Designing an antibody against a LuxR-type helix-turn-helix domain

This site poses a problem of mixed chemistry: across its helices and loops, positively charged arginines lie among small polar groups and greasy side chains, and a binder has to accommodate them all. The target is an HTH luxR-type domain-containing protein from Streptosporangiaceae, possibly one domain of it, and the binder is an antibody Fv. All structures and binding outcomes here are computational predictions, not assay results.

Target: MVDALRALFEALWARATPLRYPPGAVQVLRLASQGLCDETISRVLNLSVRTVRTRSAEAMSELGVQSRFQAGVEATRRGWL

Starting design: VH: QVQLQQSGPELVRPGASVKMSCKASGYTFDEYNMHWVKQRPGQALEWIGMIEADSGSATLNQKFRGKATLNVDKSSNTAYMQLSSLTSEDSAVYYCARGGYGLAYWGQGTTLTVSS VL: DIQMTQSPASLSASVGETVTITCRASENVNKWLTWYQQKQGKSPQLLVYNANNLAEGVPSRFSGSGSGTQFSLKINSLQPEDFGGYFCQHYMRYPWTFGGGTKLEVK

Structure prediction before any mutation:
Amino acid sequence: MVDALRALFEALWARATPLRYPPGAVQVLRLASQGLCDETISRVLNLSVRTVRTRSAEAMSELGVQSRFQAGVEATRRGWL
Amino acid sequence: QVQLQQSGPELVRPGASVKMSCKASGYTFDEYNMHWVKQRPGQALEWIGMIEADSGSATLNQKFRGKATLNVDKSSNTAYMQLSSLTSEDSAVYYCARGGYGLAYWGQGTTLTVSS
Amino acid sequence: DIQMTQSPASLSASVGETVTITCRASENVNKWLTWYQQKQGKSPQLLVYNANNLAEGVPSRFSGSGSGTQFSLKINSLQPEDFGGYFCQHYMRYPWTFGGGTKLEVK
Repeated sequence: MVDALRALFEALWARATPLRYPPGAVQVLRLASQGLCDETISRVLNLSVRTVRTRSAEAMSELGVQSRFQAGVEATRRGWL
Repeated sequence: QVQLQQSGPELVRPGASVKMSCKASGYTFDEYNMHWVKQRPGQALEWIGMIEADSGSATLNQKFRGKATLNVDKSSNTAYMQLSSLTSEDSAVYYCARGGYGLAYWGQGTTLTVSS
Repeated sequence: DIQMTQSPASLSASVGETVTITCRASENVNKWLTWYQQKQGKSPQLLVYNANNLAEGVPSRFSGSGSGTQFSLKINSLQPEDFGGYFCQHYMRYPWTFGGGTKLEVK
């Protein structure tokens, strides 16, 4: 049930946001919130390390936070994660 | 839609070199790594290596050091693999592949036949 | 290098049967494991990623399970289009390695 509700939420979120939130930034943030370092995220998502860092920065900017810890907390509060 | 279009089949003599290509479309080429995989009939697939499209930095399986060279051309969204000093053991189908999780998108394969 | 041991190497089954293919990793690969299907003469196609997530478009009769060193792919109620080759692969660290494959044939 929780997974189905999250999938529904993500679909509604994509439609409700005028500026589309990049799906790749959510992927990176989700893995980072699980404690994975950029190099492991790069291998798992098949992205260059530079791209991992760029998408992480995009997520933090959208969330209005300055650290990955804050990003994990704020993203969880907003239901992104 | 992600597409990887590989160059056509190659028939070469032992000792030669070959360069095959993988043209990418449907995504931002320099954000993802490109992987190369070898498949001989009746054998497990072998990971040859990967290249970061943005930096050109490659990581090779130790088994293919000195055999394979990976390159990218960002202006044409194309990855290249060169195989050198060819022997009959190099006869195989070679795939390029791009992942999301694992290797989600595969080219159609380039068949290499090394014949004396 | 992390070795992937896949079993069985070949398997005969009838349409409607349920089959299970297994892979063992020589070291912990967490959940960083994929399953692929490959039909004769075709490129591999992703079935399962992160051990138990179905790739987009894959029928729900496929399921993956496991973590660490032991993994399974289960196919419920086999359909005619399910016969072919199956491979596991880890992406825990480089070099990436594949299982030896399972040839699933109609009985």

H: and L: mark the antibody's heavy and light chains, each numbered sequentially; residues without a prefix belong to the target. Each step edits the incumbent, the best design so far. The first incumbent is the starting design, which has no reliably modelled position on the target.

Problem 1. Does H:Y101V, in CDR-H3, reduce the binder's predicted affinity for the target?

Solution. Yes, affinity seems to decrease. Valine replaces a large aromatic ring with a short branched group, but neither design docks convincingly, so contacts cannot explain the loss. H:Y101 stays.

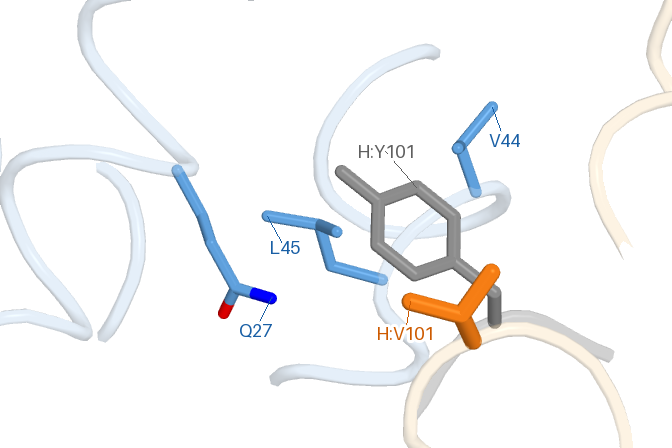
H:Y101V near Q27, V44 and L45, with the old binder overlaid on the new pose; the old side chain is gray, the new one orange and the target's residues blue. These views use one predicted model apiece and draw its polar contacts as dashes; only those that persist from model to model count as bonds in the text.

Problem 2. Is the L:Y94W variant, edited in CDR-L3, predicted to be a poorer binder than the incumbent?

Solution. No, a roughly equivalent binder. One aromatic gives way to a larger one, and the placement on the target remains uncertain. The incumbent stands.

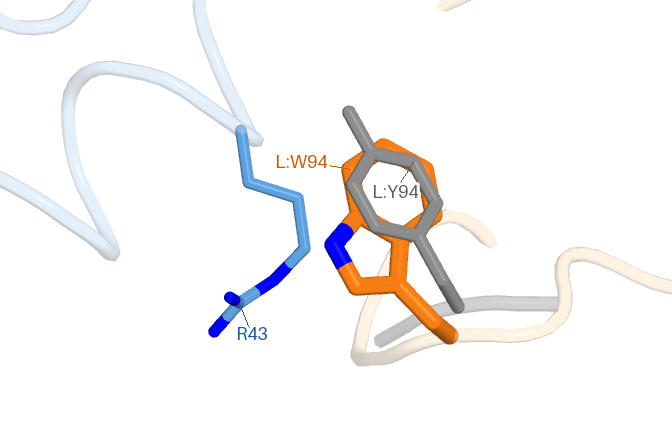
L:Y94W beside R43.

Problem 3. Is the H:G99L variant, edited in CDR-H3, expected to bind more tightly than the incumbent?

Solution. Yes, more tightly. A credible pose appears, in which the backbone of H:L99 hydrogen-bonds to N46 in a target loop. Since the bond does not use the side chain, replacing flexible glycine may help by steadying CDR-H3. The edit is kept.

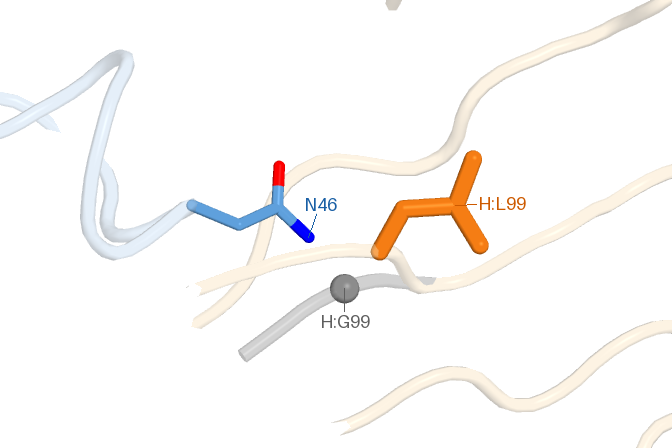
H:G99L beside N46, with the old binder overlaid on the new pose.

Problem 4. Do H:D30E in CDR-H1 and H:L99D together reduce predicted affinity?

Solution. Yes, affinity seems to decrease sharply. Previously H:D30 grazed S48 and R50 while H:L99 bonded to N46; now there is no dependable pose. Placing a charge against the uncharged loop around N46 may be costly, but the two edits cannot be judged separately. Both are dropped.

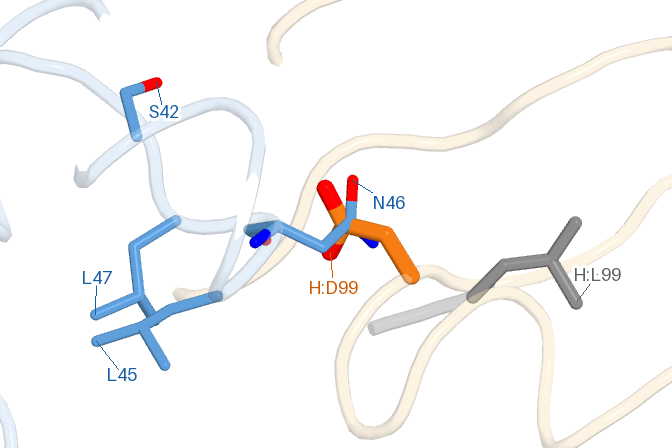
H:L99D near S42, L45, N46 and L47, with the variant overlaid on the earlier pose.

Problem 5. Is the L:M92G variant, edited in CDR-L3, a poorer binder in the predictions?

Solution. No, it is a better binder. Methionine only brushed the helical residue R43, whereas the backbones of both L:G92 and its neighbour L:Y91 hydrogen-bond to it. Removing the side chain plausibly lets the loop present its backbone to the arginine. Although H:D54 loses its packing against R50, and L:Y91 against V44, this becomes the incumbent.

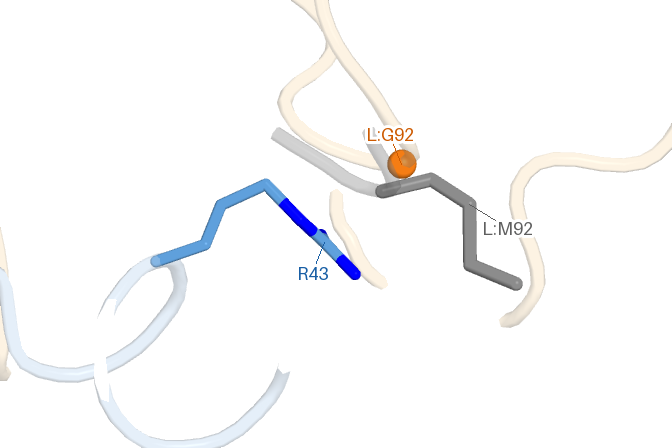
L:M92G beside R43.

Problem 6. With H:E31D in CDR-H1 and L:W32L in CDR-L1, is the variant expected to bind more tightly?

Solution. No, far less tightly. H:D31 preserves the glutamate's backbone bond with S48, packing on T51 and salt bridge with R55. However, L:W32 lay against L36 and V44, and the smaller leucine scarcely reaches V44. The bonds from L:Y91 and L:G92 to R43 also vanish, as does H:Y101's contact with Q27. Loss of the broad tryptophan ring is the likelier cause, though it is not tested alone. Neither edit is kept.

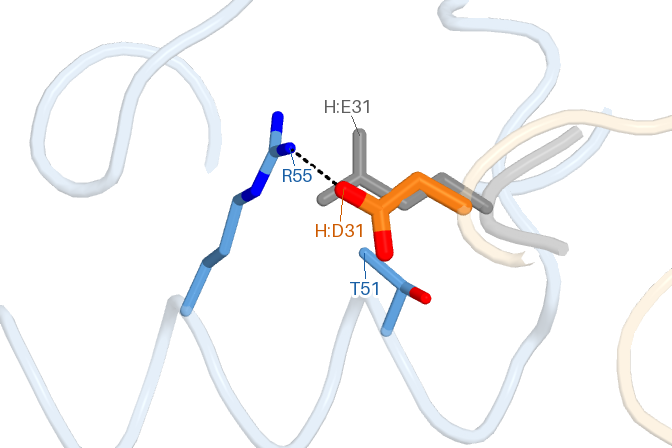
H:E31D beside T51 and R55.

Problem 7. Does L:G92E reduce predicted affinity?

Solution. Yes, affinity seems to decrease. Glutamate might look like a partner for R43, but it forms no salt bridge and only retains glycine's backbone bond. L:Y91 loses its bond to R43, while H:D54 regains packing on R50. Glycine stays.

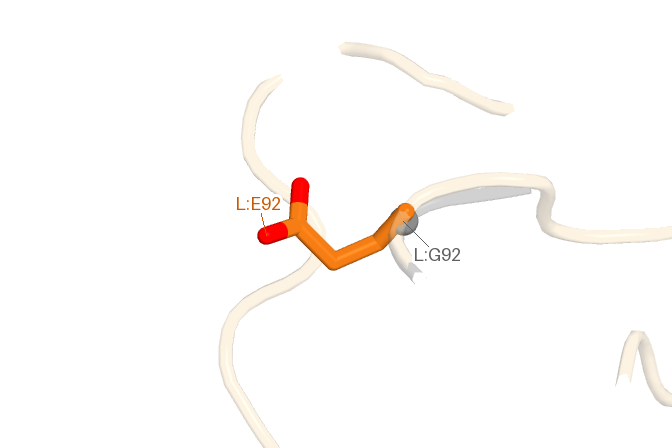
L:G92E, with the old binder overlaid on the new pose and no target residue close enough to draw.

Problem 8. Is the H:L99Y variant predicted to be a poorer binder?

Solution. Yes, a poorer binder. Tyrosine keeps the backbone bond to N46 and adds packing against it, and L:Y91 settles onto V44. Yet the backbone bonds from H:Y101 to V44 and from L:Y91 to R43 are lost, suggesting that the ring displaces its neighbours. The incumbent stands.

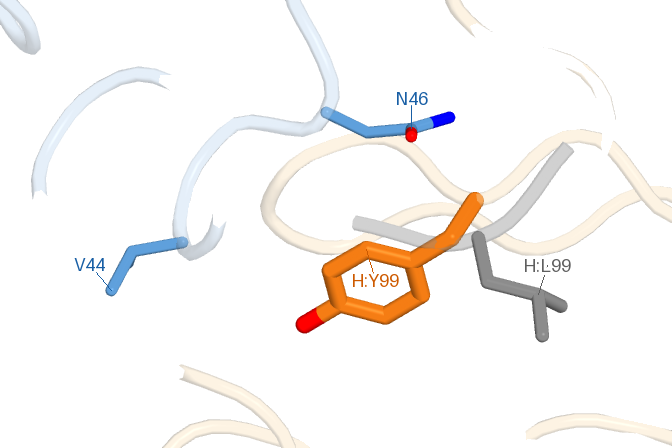
H:L99Y beside V44 and N46.

Problem 9. Is the L:G92S variant expected to bind more tightly?

Solution. No, less tightly. Its own backbone bond to R43 survives, but that of L:Y91 disappears again. Methionine, glutamate and even small serine all fare worse than glycine, which suggests that the loop needs a shape most easily reached without a side chain. L:G92 remains.

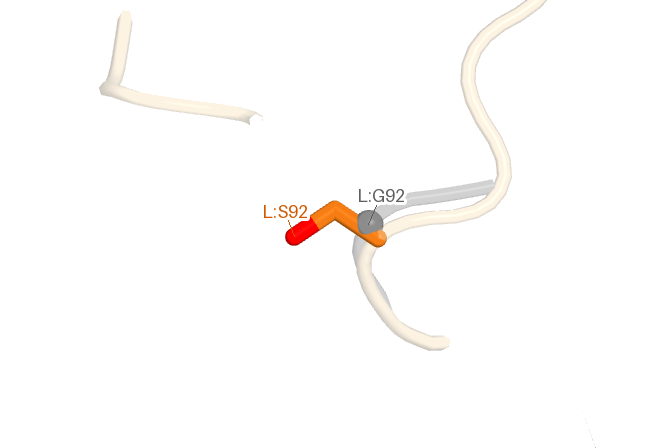
L:G92S, with the old binder overlaid on the new pose and no target residue close enough to draw.

Problem 10. Do H:E52D in CDR-H2 and H:L99T together reduce predicted affinity?

Solution. No, affinity seems to increase. The shorter H:D52 still packs on S48 and adds a hydrogen bond to the backbone of V49, while H:T99 maintains the backbone bond to N46. Nearby, the H:D30 backbone bonds to S48, H:N33 bonds to S42 and H:D54 packs on R50. Lost are the bonds from H:D54 to S48 and H:Y101 to V44, along with L:W32's packing on L36. Shorter side chains may seat this polar stretch better, but neither edit can claim the gain alone. Both are carried forward.

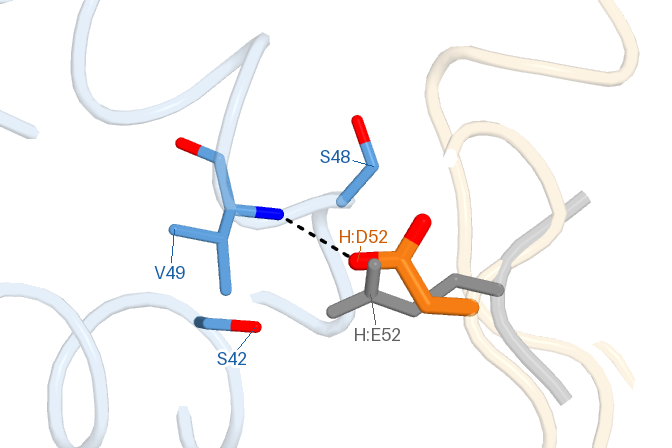
H:E52D near S42, S48 and V49.

Problem 11. Is the L:Y94V variant a poorer binder in the predictions?

Solution. Yes, a poorer binder. Tyrosine rested against R43, as flat rings often do with arginine; valine hardly reaches it, and L:G92 loses its bond there. New packing of L:W32 on L31 and a salt bridge from L:E56 to R20 do not make up the difference. A ring seems useful here, consistent with tryptophan being tolerated earlier. Tyrosine stays.

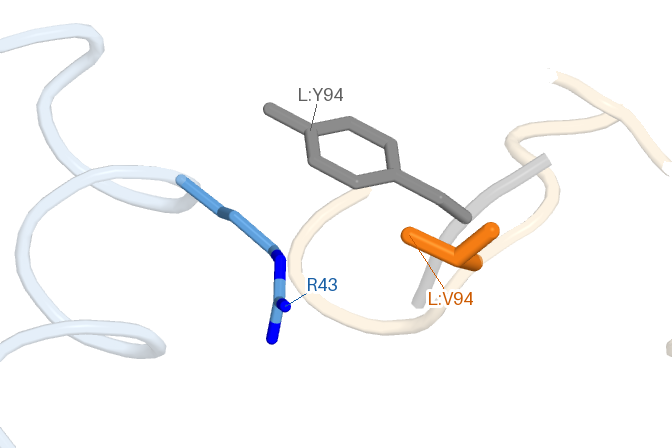
L:Y94V beside R43.

Problem 12. Is the H:Y101L variant expected to bind more tightly?

Solution. Yes, more tightly. Leucine retains tyrosine's packing on Q27 and L45 and extends it to the loop residues P23 and G24. Its flexible, nonpolar side chain probably fits this patch better than a rigid ring. Valine may have been too short, although it was tried before there was a reliable pose. H:L101 joins the incumbent.

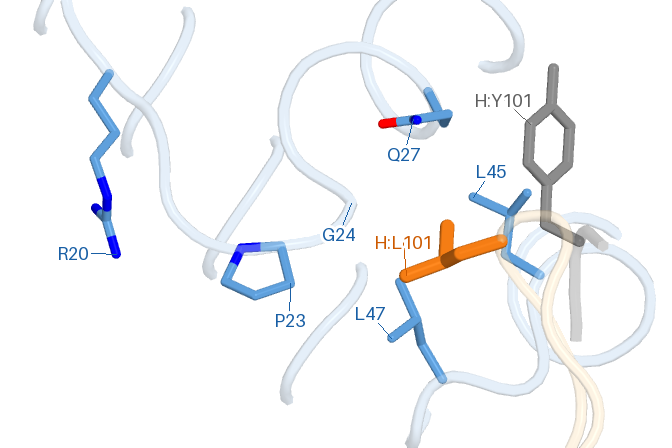
H:Y101L among R20, P23, G24, Q27, L45 and L47.

Problem 13. Does L:Y91R, in CDR-L3, reduce predicted affinity?

Solution. Yes, affinity seems to decrease. In the incumbent, L:Y91 packs on V44 and bonds to R43 through its backbone. Arginine makes only glancing contact with R43, and H:L101 slips off P23 and G24. Both the missing ring and repulsion between like charges could contribute. The edit is discarded.

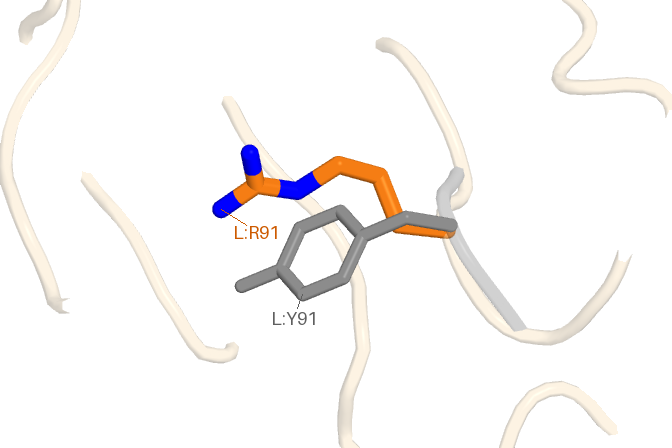
L:Y91R, with the old binder overlaid on the new pose and no target residue close enough to draw.

Problem 14. Is the L:R93L variant, edited in CDR-L3, predicted to be a poorer binder?

Solution. No, a roughly equivalent binder. Either side chain merely skims R43, so this position seems peripheral. L:Y91's bond to R43 is lost without a clear penalty, a warning against explaining earlier outcomes by that bond alone. The incumbent is unchanged.

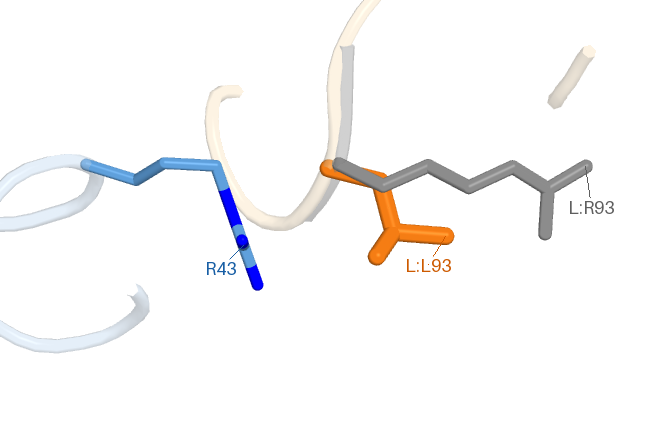
L:R93L beside R43.

Problem 15. Is the H:T99Y variant expected to bind more tightly?

Solution. No, far less tightly. Tyrosine keeps the backbone bond to N46, packs against that residue and adds a hydrogen bond to the backbone of R43, but H:L101 comes away from P23 and G24. As in step 8, the bulky ring appears to gain local contacts at the expense of the surrounding fit. Threonine stays.

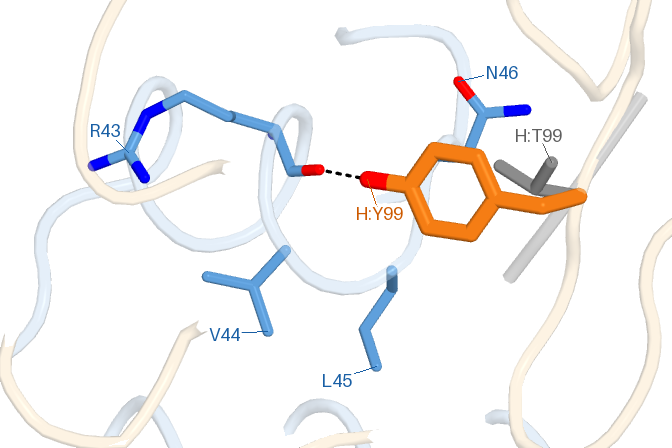
H:T99Y near R43, V44, L45 and N46.

The best design overall is the incumbent from step 12, carrying H:E52D, H:G99T, H:Y101L and L:M92G. It is predicted to bind far better than the starting design, with a confidently modelled interface.

Final design: VH: QVQLQQSGPELVRPGASVKMSCKASGYTFDEYNMHWVKQRPGQALEWIGMIDADSGSATLNQKFRGKATLNVDKSSNTAYMQLSSLTSEDSAVYYCARTGLGLAYWGQGTTLTVSS VL: DIQMTQSPASLSASVGETVTITCRASENVNKWLTWYQQKQGKSPQLLVYNANNLAEGVPSRFSGSGSGTQFSLKINSLQPEDFGGYFCQHYGRYPWTFGGGTKLEVK

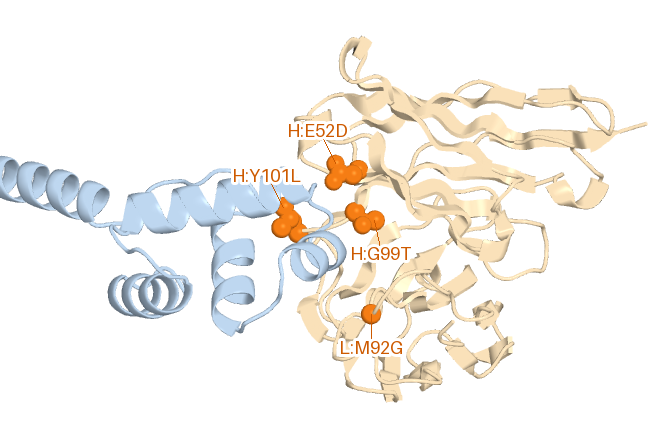
The whole final complex, with the target pale blue, the binder pale orange and the side chains that differ from the start as orange spheres.

What does this target want? The predictions favor close hydrogen bonding along its N46 to S48 loop. H:N33, H:H35 and the backbone of H:T99 engage N46, H:Y32 covers L47, and the backbones of H:D30 and H:E31 hold S48. Acidic side chains suit the adjoining helix, where H:D30 and H:D54 pair with R50, H:E31 pairs with R55, and the short H:D52 bonds to the backbone of V49. Several of these roles rest on modelled contacts alone.

In CDR-H3, the predictions favor a modest, uncharged side chain at H:99 and leucine at H:101 to cover P23, G24, Q27 and L45. On the light chain, they favor aromatics at L:32 and L:91 against V44, a ring at L:94 against R43, and glycine at L:92. They disfavor tyrosine at H:99, positive charge at L:91, valine at L:94 or H:101, and each side chain tried in place of L:G92. Aspartate at H:99 and leucine at L:32 are also suspect, though each is seen only alongside another edit.